# Substitutions in a nanobody against a plasmid stabilization protein

The target is a plasmid stabilization protein from Flavobacteriales: MGYKLQISEAADSDITHAIAYYEHIRKGLSIDFELCLEEGYADILRTPLGYQYRYEEVRVKFIRRFPFGIHYLVEGTDIYVLSVFHTSQNPKKWTNRLSSE

The starting nanobody, numbered sequentially along its chain, is: QVQLQESGGGLVQAGGSLRLSCAASERIFRRFSLGWFRQAPGREREFLAQITWGAGVTYYAESVKDRTTISRDNAKNTVYLEMNNLNADDTGIYFCAANQRTYLRGEEYYEYWGQGTQVTVSS

Folding the sequences together gives this model.
């Protein structure tokens, strides 16, 4: 039995805001963001316990190309996405913590 | 040529279950999120569920989420809709559709539509 990934209302709102932002910057860029995000979710489903804790029991997977991290919890075979958080204010700190994986 | 083909409709008893299939072309299945809509007579078409093309992330309309499951079979390029505890309000034409966006779910983002399959719930 595989893992099941659920996106919280808060995370869904984060995603919608990011899409609107990239749509405003350049038409088509929001589609690239969606693809990188989907890839990030697929990576989480493949190795849900492979990414390090950042705080409490929350794990973070940084997506490719865009400065965003997927913040999630794992309980049994359920994965709960809590937020899709922009990392622009402290990208070096987040990146350095994840390099030990 | 892009094709979506629904199957599994028909007459179902109230309190029963339905299982619909949507066979998609390989091009659609690999790159488009697939969803299900339904349209009761005289009503607007309503979103039921969507599953994303890559990770298989699922979304459900609030009104049906407690009795509905969307799933996909990558070997058969097929998406399924299962719905339990049917009642007369579930009667309508059920459509499979392909969404050109992954995380935007408005009907306007669904570019390709199947022909629809009739589901009729009898008491």
């Amino acid at each position: 039995m595989g893992y099941k990934l659920q996106i919280s209302e808060a995370a869904d709102s984060d995603i919608t805001h990011a899409i609107a932002y990239y749509e405003h910057i350049r038409k088509g860029l929001s589609i690239d963001f969606e693809l990188c995000l989907e890839e990030g979710y697929a990576d989480i489903l493949r190795t849900p316990l492979g990414y390090q804790y950042r705080y409490e029991e929350v794990r973070v997977k940084f997506i490719r190309r865009f400065p965003f991290g997927i913040h999630y919890l794992v309980e049994g075979t359920d994965i709960y996405v809590l937020s899709v958080f922009h990392t622009s204010q402290n990208p070096k700190k987040w990146t350095n913590r994840l390099s030990s994986e | 040529q892009v094709q979506l083909q629904e199957s599994g409709g028909g007459l179902v008893q109230a309190g029963g279950s339905l299982r619909l299939s949507c066979a998609a072309s390989e091009r659609i299945f690999r790159r488009f999120s697939l969803g299900w809509f339904r349209q009761a007579p005289g009503r607007e078409r309503e979103f039921l569920a969507q599953i994303t093309w890559g990770a298989g992330v699922t979304y459900y309309a609030e009104s049906v989420k407690d009795r509905t499951t969307i799933s996909r079979d990558n070997a058969k390029n097929t998406v399924y809709l299962e719905m339990n505890n049917l009642n007369a309000d579930d009667t309508g034409i059920y459509f499979c559709a392909a969404n050109q966006r992954t995380y935007l779910r408005g009907e306007e983002y669904y570019e390709y539509w199947g022909q629809g399959t009739q589901v009729t719930v009898s008491s």

All structures and binding outcomes here are computed predictions, not measurements.

## T52I and Y103D

In the binder's CDR2, T52 hydrogen-bonds to target E38. In CDR3, Y103 packs against target I15, E34, L37, E38 and Y41, and hydrogen-bonds to E38 and, through its backbone, E34. With T52I and Y103D together, does predicted binding drop?

Yes, steeply, and no reliable pose emerges. Both hydroxyls are gone and an acid replaces a ring beside target glutamates, but either substitution could be responsible.

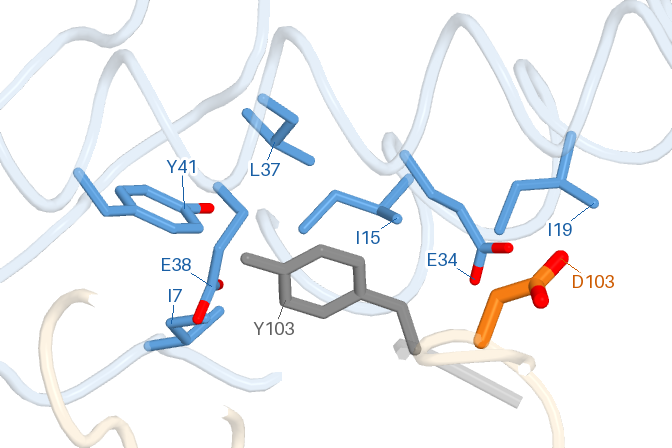
Y103D overlaid on the earlier pose, with the old side chain gray, the new one orange and target residues, including I15, E34, E38 and Y41, blue. Throughout, dashed lines are the polar contacts of just the one model drawn; the text counts only contacts that most of the models share.

## W53F

The binder's W53, in CDR2, rests against target L35 and E38. Does W53F weaken the modelled interaction?

No, it is essentially unaffected. F53 keeps only L35, and binder R101 and T102 stop packing against target E34. A smaller ring seems sufficient, but without a gain W53 stays.

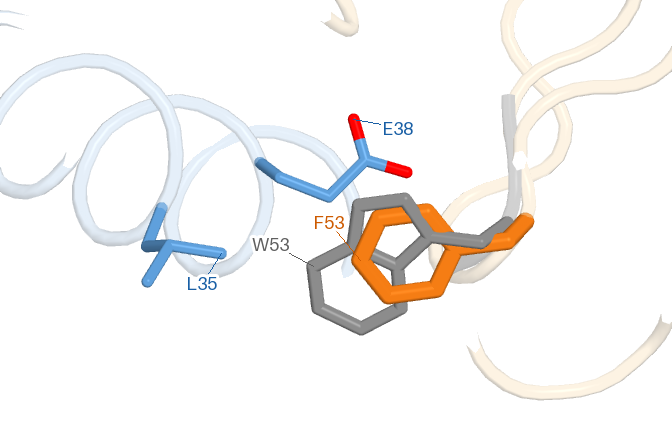
W53F with target L35 and E38.

## G56Y and Y59V

On the binder's CDR2, G56 grazes target E38, while Y59 brushes target I7 and D12. Is pairing G56Y with Y59V favourable or unfavourable for predicted binding?

Strongly unfavourable. Y56 still only grazes E38 and V59 has no lasting contact, although binder A55 gains packing on E38 and Y103 on I7. Losing the glycine's flexibility or the ring at 59 might explain it.

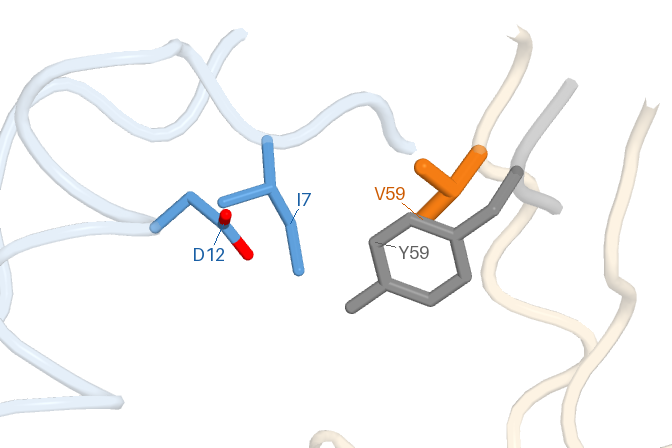
Y59V with target I7 and D12.

## R101L

The binder's R101, in CDR3, forms salt bridges with target E23 and E34, hydrogen-bonds to S30, and packs against I31 and E34. Is the R101L variant worth pursuing?

No, it is predicted to bind far worse, and its placement is uncertain. Leucine offers neither charge nor side-chain hydrogen bonds, which this acidic patch probably needs.

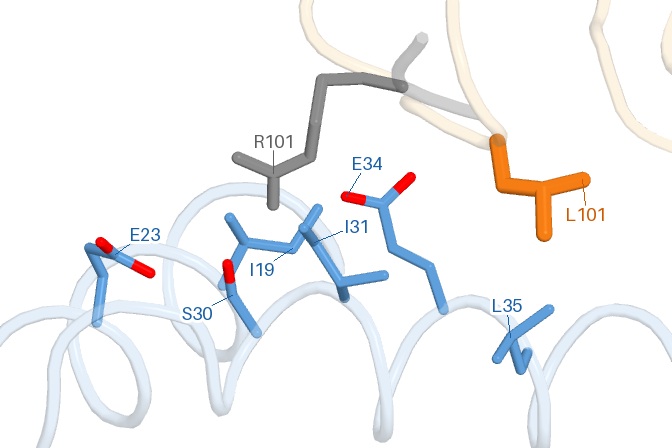
R101L with target E23, S30, I31 and E34.

## R101L and L104A

This variant combines R101L with L104A, shortening a binder CDR3 residue that lies against target I19. Is it expected to bind worse than the current lead, still the starting design?

Yes, much worse, again without a dependable pose. R101L does that by itself, so we learn little about the alanine.

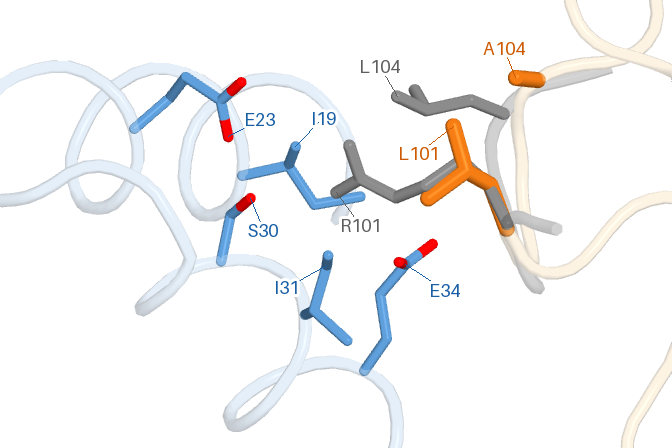
R101L and L104A overlaid on the earlier pose, with target I19, E23 and E34.

## Y103K

The ring of binder Y103 lies among helical target residues I15, E34, L37, E38 and Y41. Judge Y103K: does modelled binding drop?

Yes, it drops. K103 keeps the backbone bond to E34 but turns toward target D12, I15, T16 and I19, forming a salt bridge with D12 and a hydrogen bond with T16. Binder T102 trades packing on E34 for a hydrogen bond, L104 loses I19, and R105 loses its own bridge to D12. The lysine apparently displaces useful neighbours while vacating the ring's site.

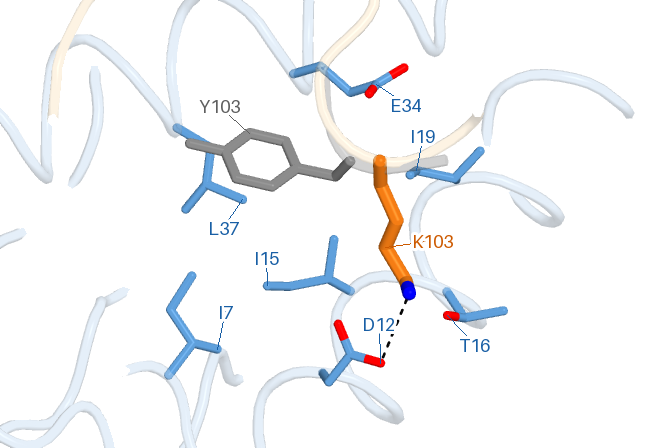
Y103K with target D12, I15, T16 and I19.

## A55Q

Binder A55, in CDR2, touches target Y41 and bonds to E38 through its backbone. Does A55Q weaken the predicted interaction?

Yes, severely, leaving no trustworthy pose. With the loop so close to the target helix, there may be no room for glutamine.

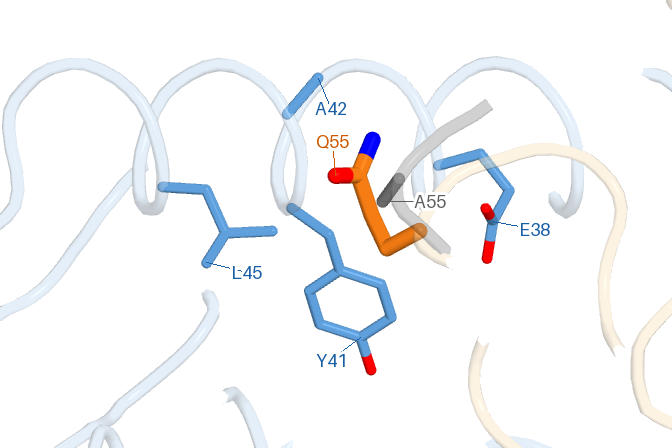
A55Q with target E38, Y41, A42 and L45.

## T52R

T52R puts a positive charge where the binder's threonine hydrogen-bonds to target E38. Is that favourable or unfavourable in the model?

Very unfavourable, and the complex cannot be modelled with confidence. The charges are complementary, but arginine is probably too long for a spot that threonine already bridges.

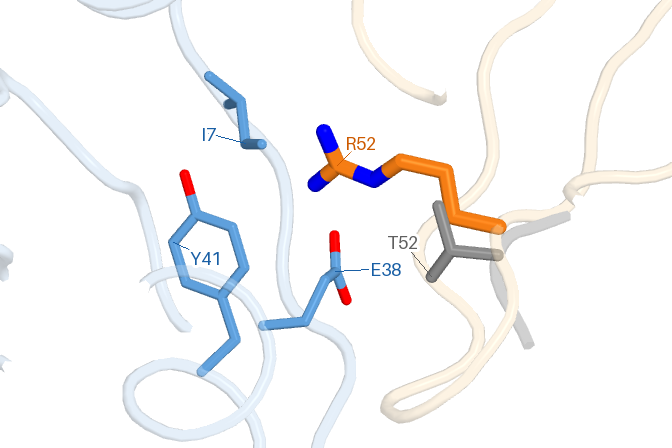
T52R with target I7, E38 and Y41.

## G54H

Binder G54, in CDR2, meets target E38 through a backbone hydrogen bond. Is G54H worth pursuing?

Yes, it is predicted to bind better and becomes the current lead. H54 keeps the bond and packs against E38, as binder A55 now does too, although R101 loses its packing on target E34. Enclosing E38 more fully is a plausible source of the gain.

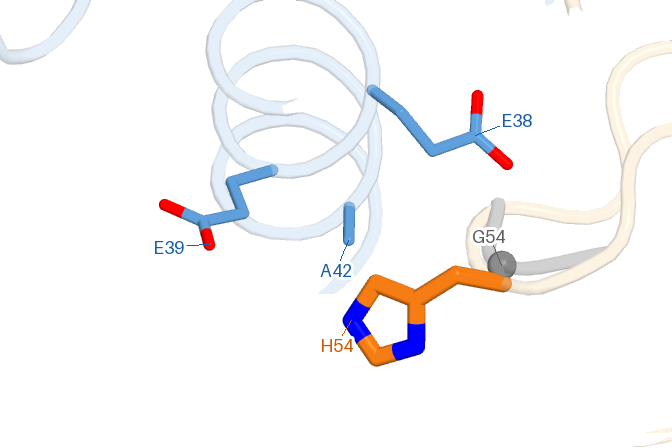
G54H with target E38, E39 and A42.

## L104K

Binder L104 makes a hydrophobic contact with target I19. Is the L104K variant worse at binding than the current lead in the prediction?

Yes, far worse. K104 still touches I19, and both it and binder R101 form salt bridges with target E23, so the contacts do not explain the loss. Perhaps placing a charge beside I19 costs more than the bridges repay.

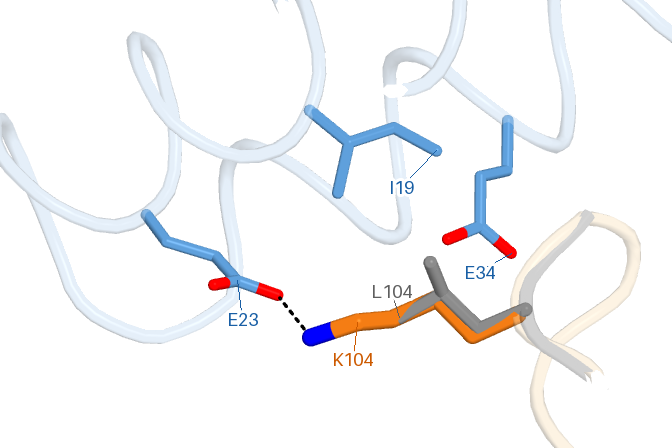
L104K with target I19, E23 and E34.

## L104I

L104I moves the branch point of the binder side chain resting on target I19. Does computed binding drop?

No, it holds steady. Isoleucine keeps the contact, suggesting that hydrophobic character matters more here than exact shape. The current lead retains leucine.

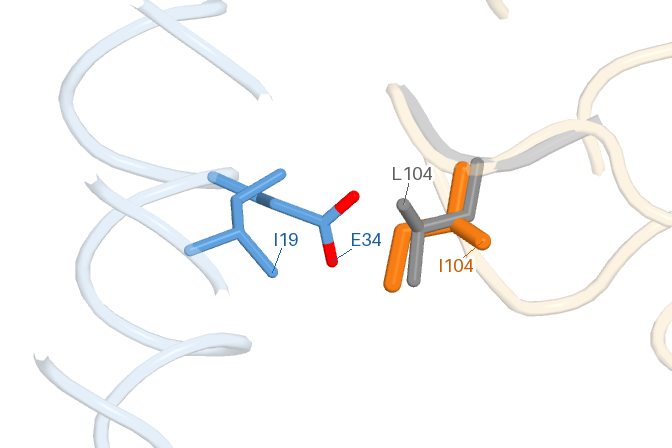
L104I with target I19 and E34.

## Y59F

Binder Y59 only skims target I7 and D12. Does removing its hydroxyl with Y59F weaken the modelled interaction?

No, the interaction tightens, and F59 joins H54 in the current lead. The ring now packs against I7, on a target strand, probably settling more easily on that nonpolar side chain without a hydroxyl to accommodate.

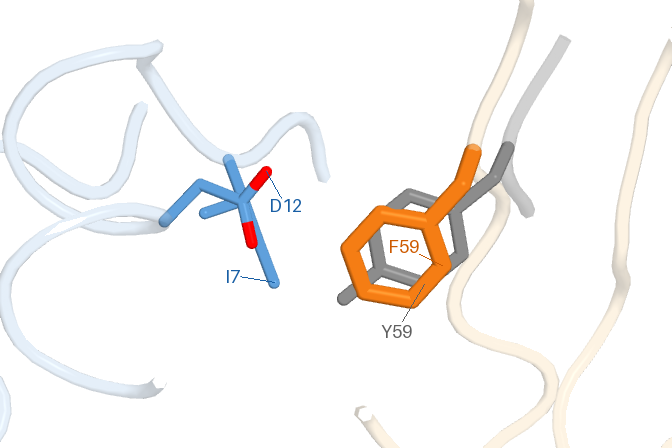
Y59F with target I7 and D12.

## Y103F and L104V

Binder Y103 hydrogen-bonds to target E38 from its hydrophobic site, and L104 covers target I19. Are Y103F and L104V together favourable or unfavourable for predicted binding?

Unfavourable. F103 keeps the packing and backbone bond but loses the bond to E38. V104 holds I19 and adds a backbone bond to target E34, where binder T102 exchanges packing for a hydrogen bond. The missing hydroxyl is a likely cost, though valine may contribute.

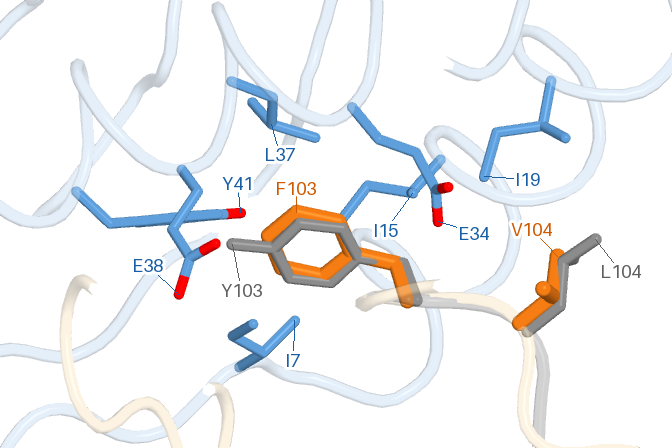
Y103F and L104V with target I15, I19, E34, E38 and Y41.

## F59L

Binder F59 sits against target I7. Is F59L, which is also hydrophobic, worth pursuing?

No, its predicted binding is much poorer. L59 still reaches I7, so the contacts alone give no explanation; a broad, flat ring may simply fit better.

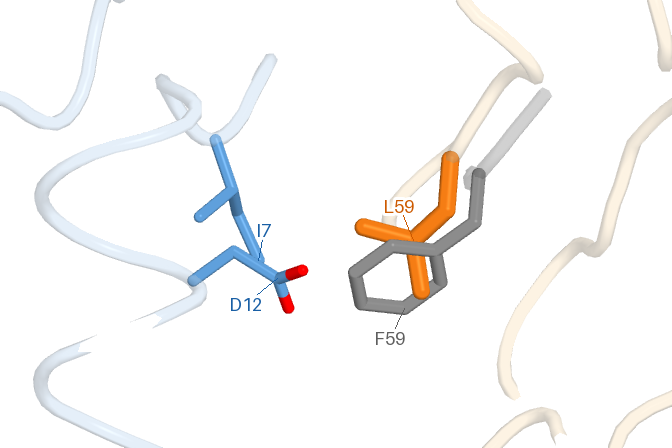
F59L with target I7 and D12.

## V57Q and L104Q

Binder V57, in CDR2, nestles against target L5, I7 and Y41, while L104 meets target I19. With V57Q and L104Q, is the variant expected to bind worse than the current lead?

Yes, by a wide margin, with no convincing pose. Both substitutions bring polar amides to hydrophobic surfaces, and their effects cannot be separated.

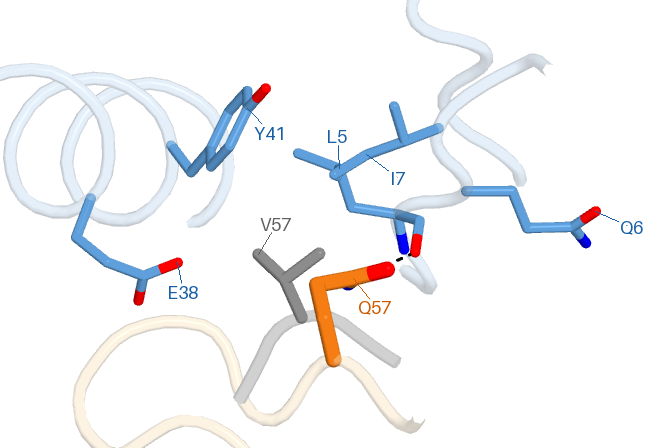
V57Q with target L5, I7 and Y41.

## F59L and T102L

Binder F59 contacts target I7, and T102, in CDR3, packs against target E34 and bonds to it through the backbone. Judge F59L with T102L: does predicted binding drop?

No, it stays about level, and the current lead is kept. L59 scarcely reaches I7, but L102 keeps its E34 contacts and extends to target L35 and E38. Since F59L alone is costly, T102L appears to compensate, perhaps through this added packing.

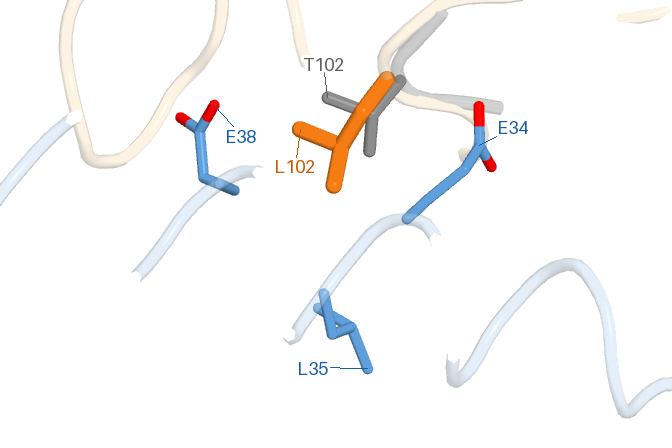
T102L with target E34, L35 and E38.

## T52D

T52D puts an acid in place of the binder hydroxyl that bonds to target E38. Does it weaken the computed interaction?

Yes, greatly. D52 sits near E38 with the same charge, and repulsion probably unsettles the loop: binder H54 loses its backbone bond to E38 and A55 its packing there. Binder T102 also stops packing on target E34.

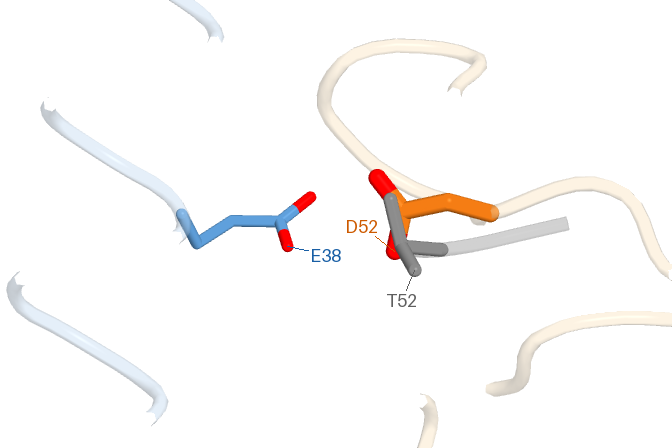
T52D with target E38.

## N99S and T102S

In the binder's CDR3, N99 has no persistent target contact, while T102 has its packing and backbone bond with target E34. Are N99S and T102S favourable or unfavourable for predicted binding?

Favourable, and both enter the current lead. S99 remains out of contact and S102 keeps only the backbone bond, so the contacts do not account for the gain. The loop may sit more comfortably, but neither serine can be credited alone.

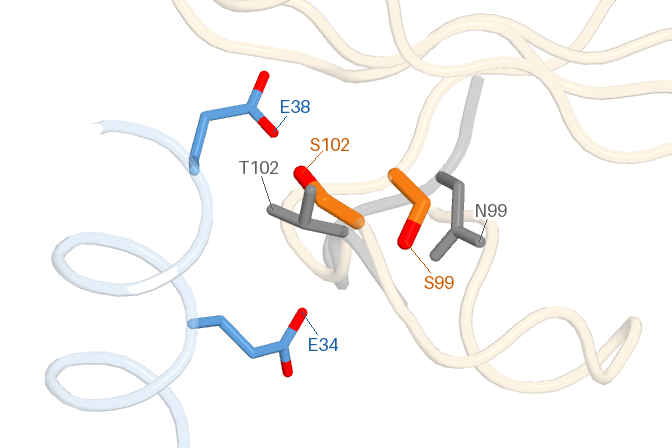
N99S and T102S with target E34 and E38.

## T52S and R101S

Binder T52 bonds to target E38, and R101 engages target S30, I31 and E34. Is a variant with T52S and R101S worth pursuing?

No, it is predicted to bind far worse, and the pose becomes unreliable. Given R101L, losing the arginine is the likelier cause, while T52S remains untested alone.

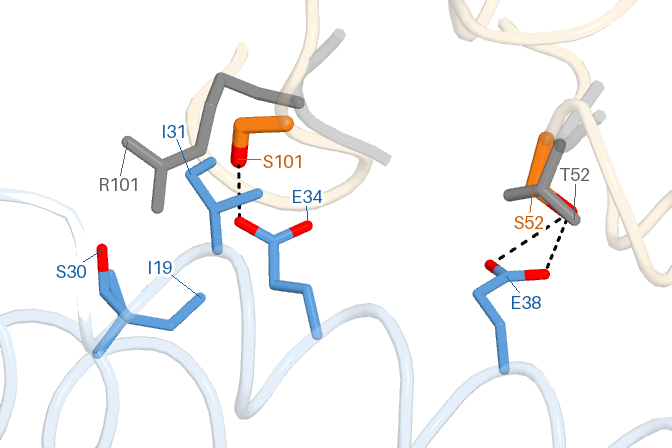
T52S and R101S with target S30, I31, E34 and E38.

## The design and its target

The best design carries G54H, Y59F, N99S and T102S. It has a confidently modelled interface and is predicted to bind far better than the start: QVQLQESGGGLVQAGGSLRLSCAASERIFRRFSLGWFRQAPGREREFLAQITWHAGVTFYAESVKDRTTISRDNAKNTVYLEMNNLNADDTGIYFCAASQRSYLRGEEYYEYWGQGTQVTVSS

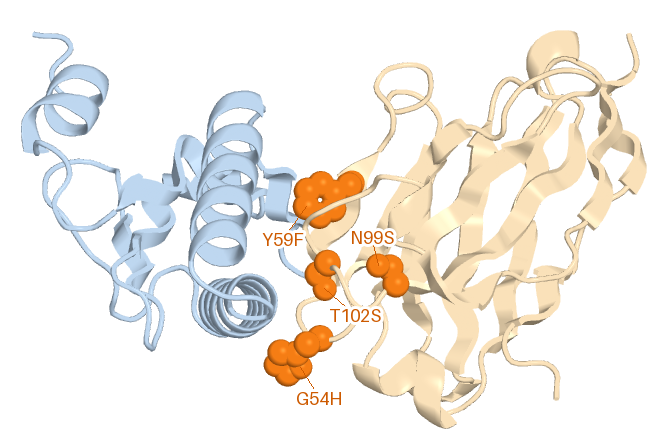
The final complex, with the target pale blue, the binder pale orange and side chains that differ from the start as orange spheres.

The predictions favour a binder that grips the target's helical E34 and E38 and covers the hydrophobic surface around them. At E38, they favour small, neutral T52, histidine at 54 and compact A55, beside an aromatic residue at 53 on target L35. At E34, they favour R101 and backbone bonds from 102 and 103, with some latitude in the side chain at 102. Y103 supplies both a ring for target I15, L37 and Y41 and a hydroxyl for E38.

Toward the edges, the favoured design sets V57 and F59 against target I7, leucine or isoleucine at 104 against I19, and R105 against D12. The predictions argue against charge at binder 52, glutamine at 55, removing R101 and lysine at 103 or 104. Acidic as this surface is, a new salt bridge is no guarantee of better predicted binding.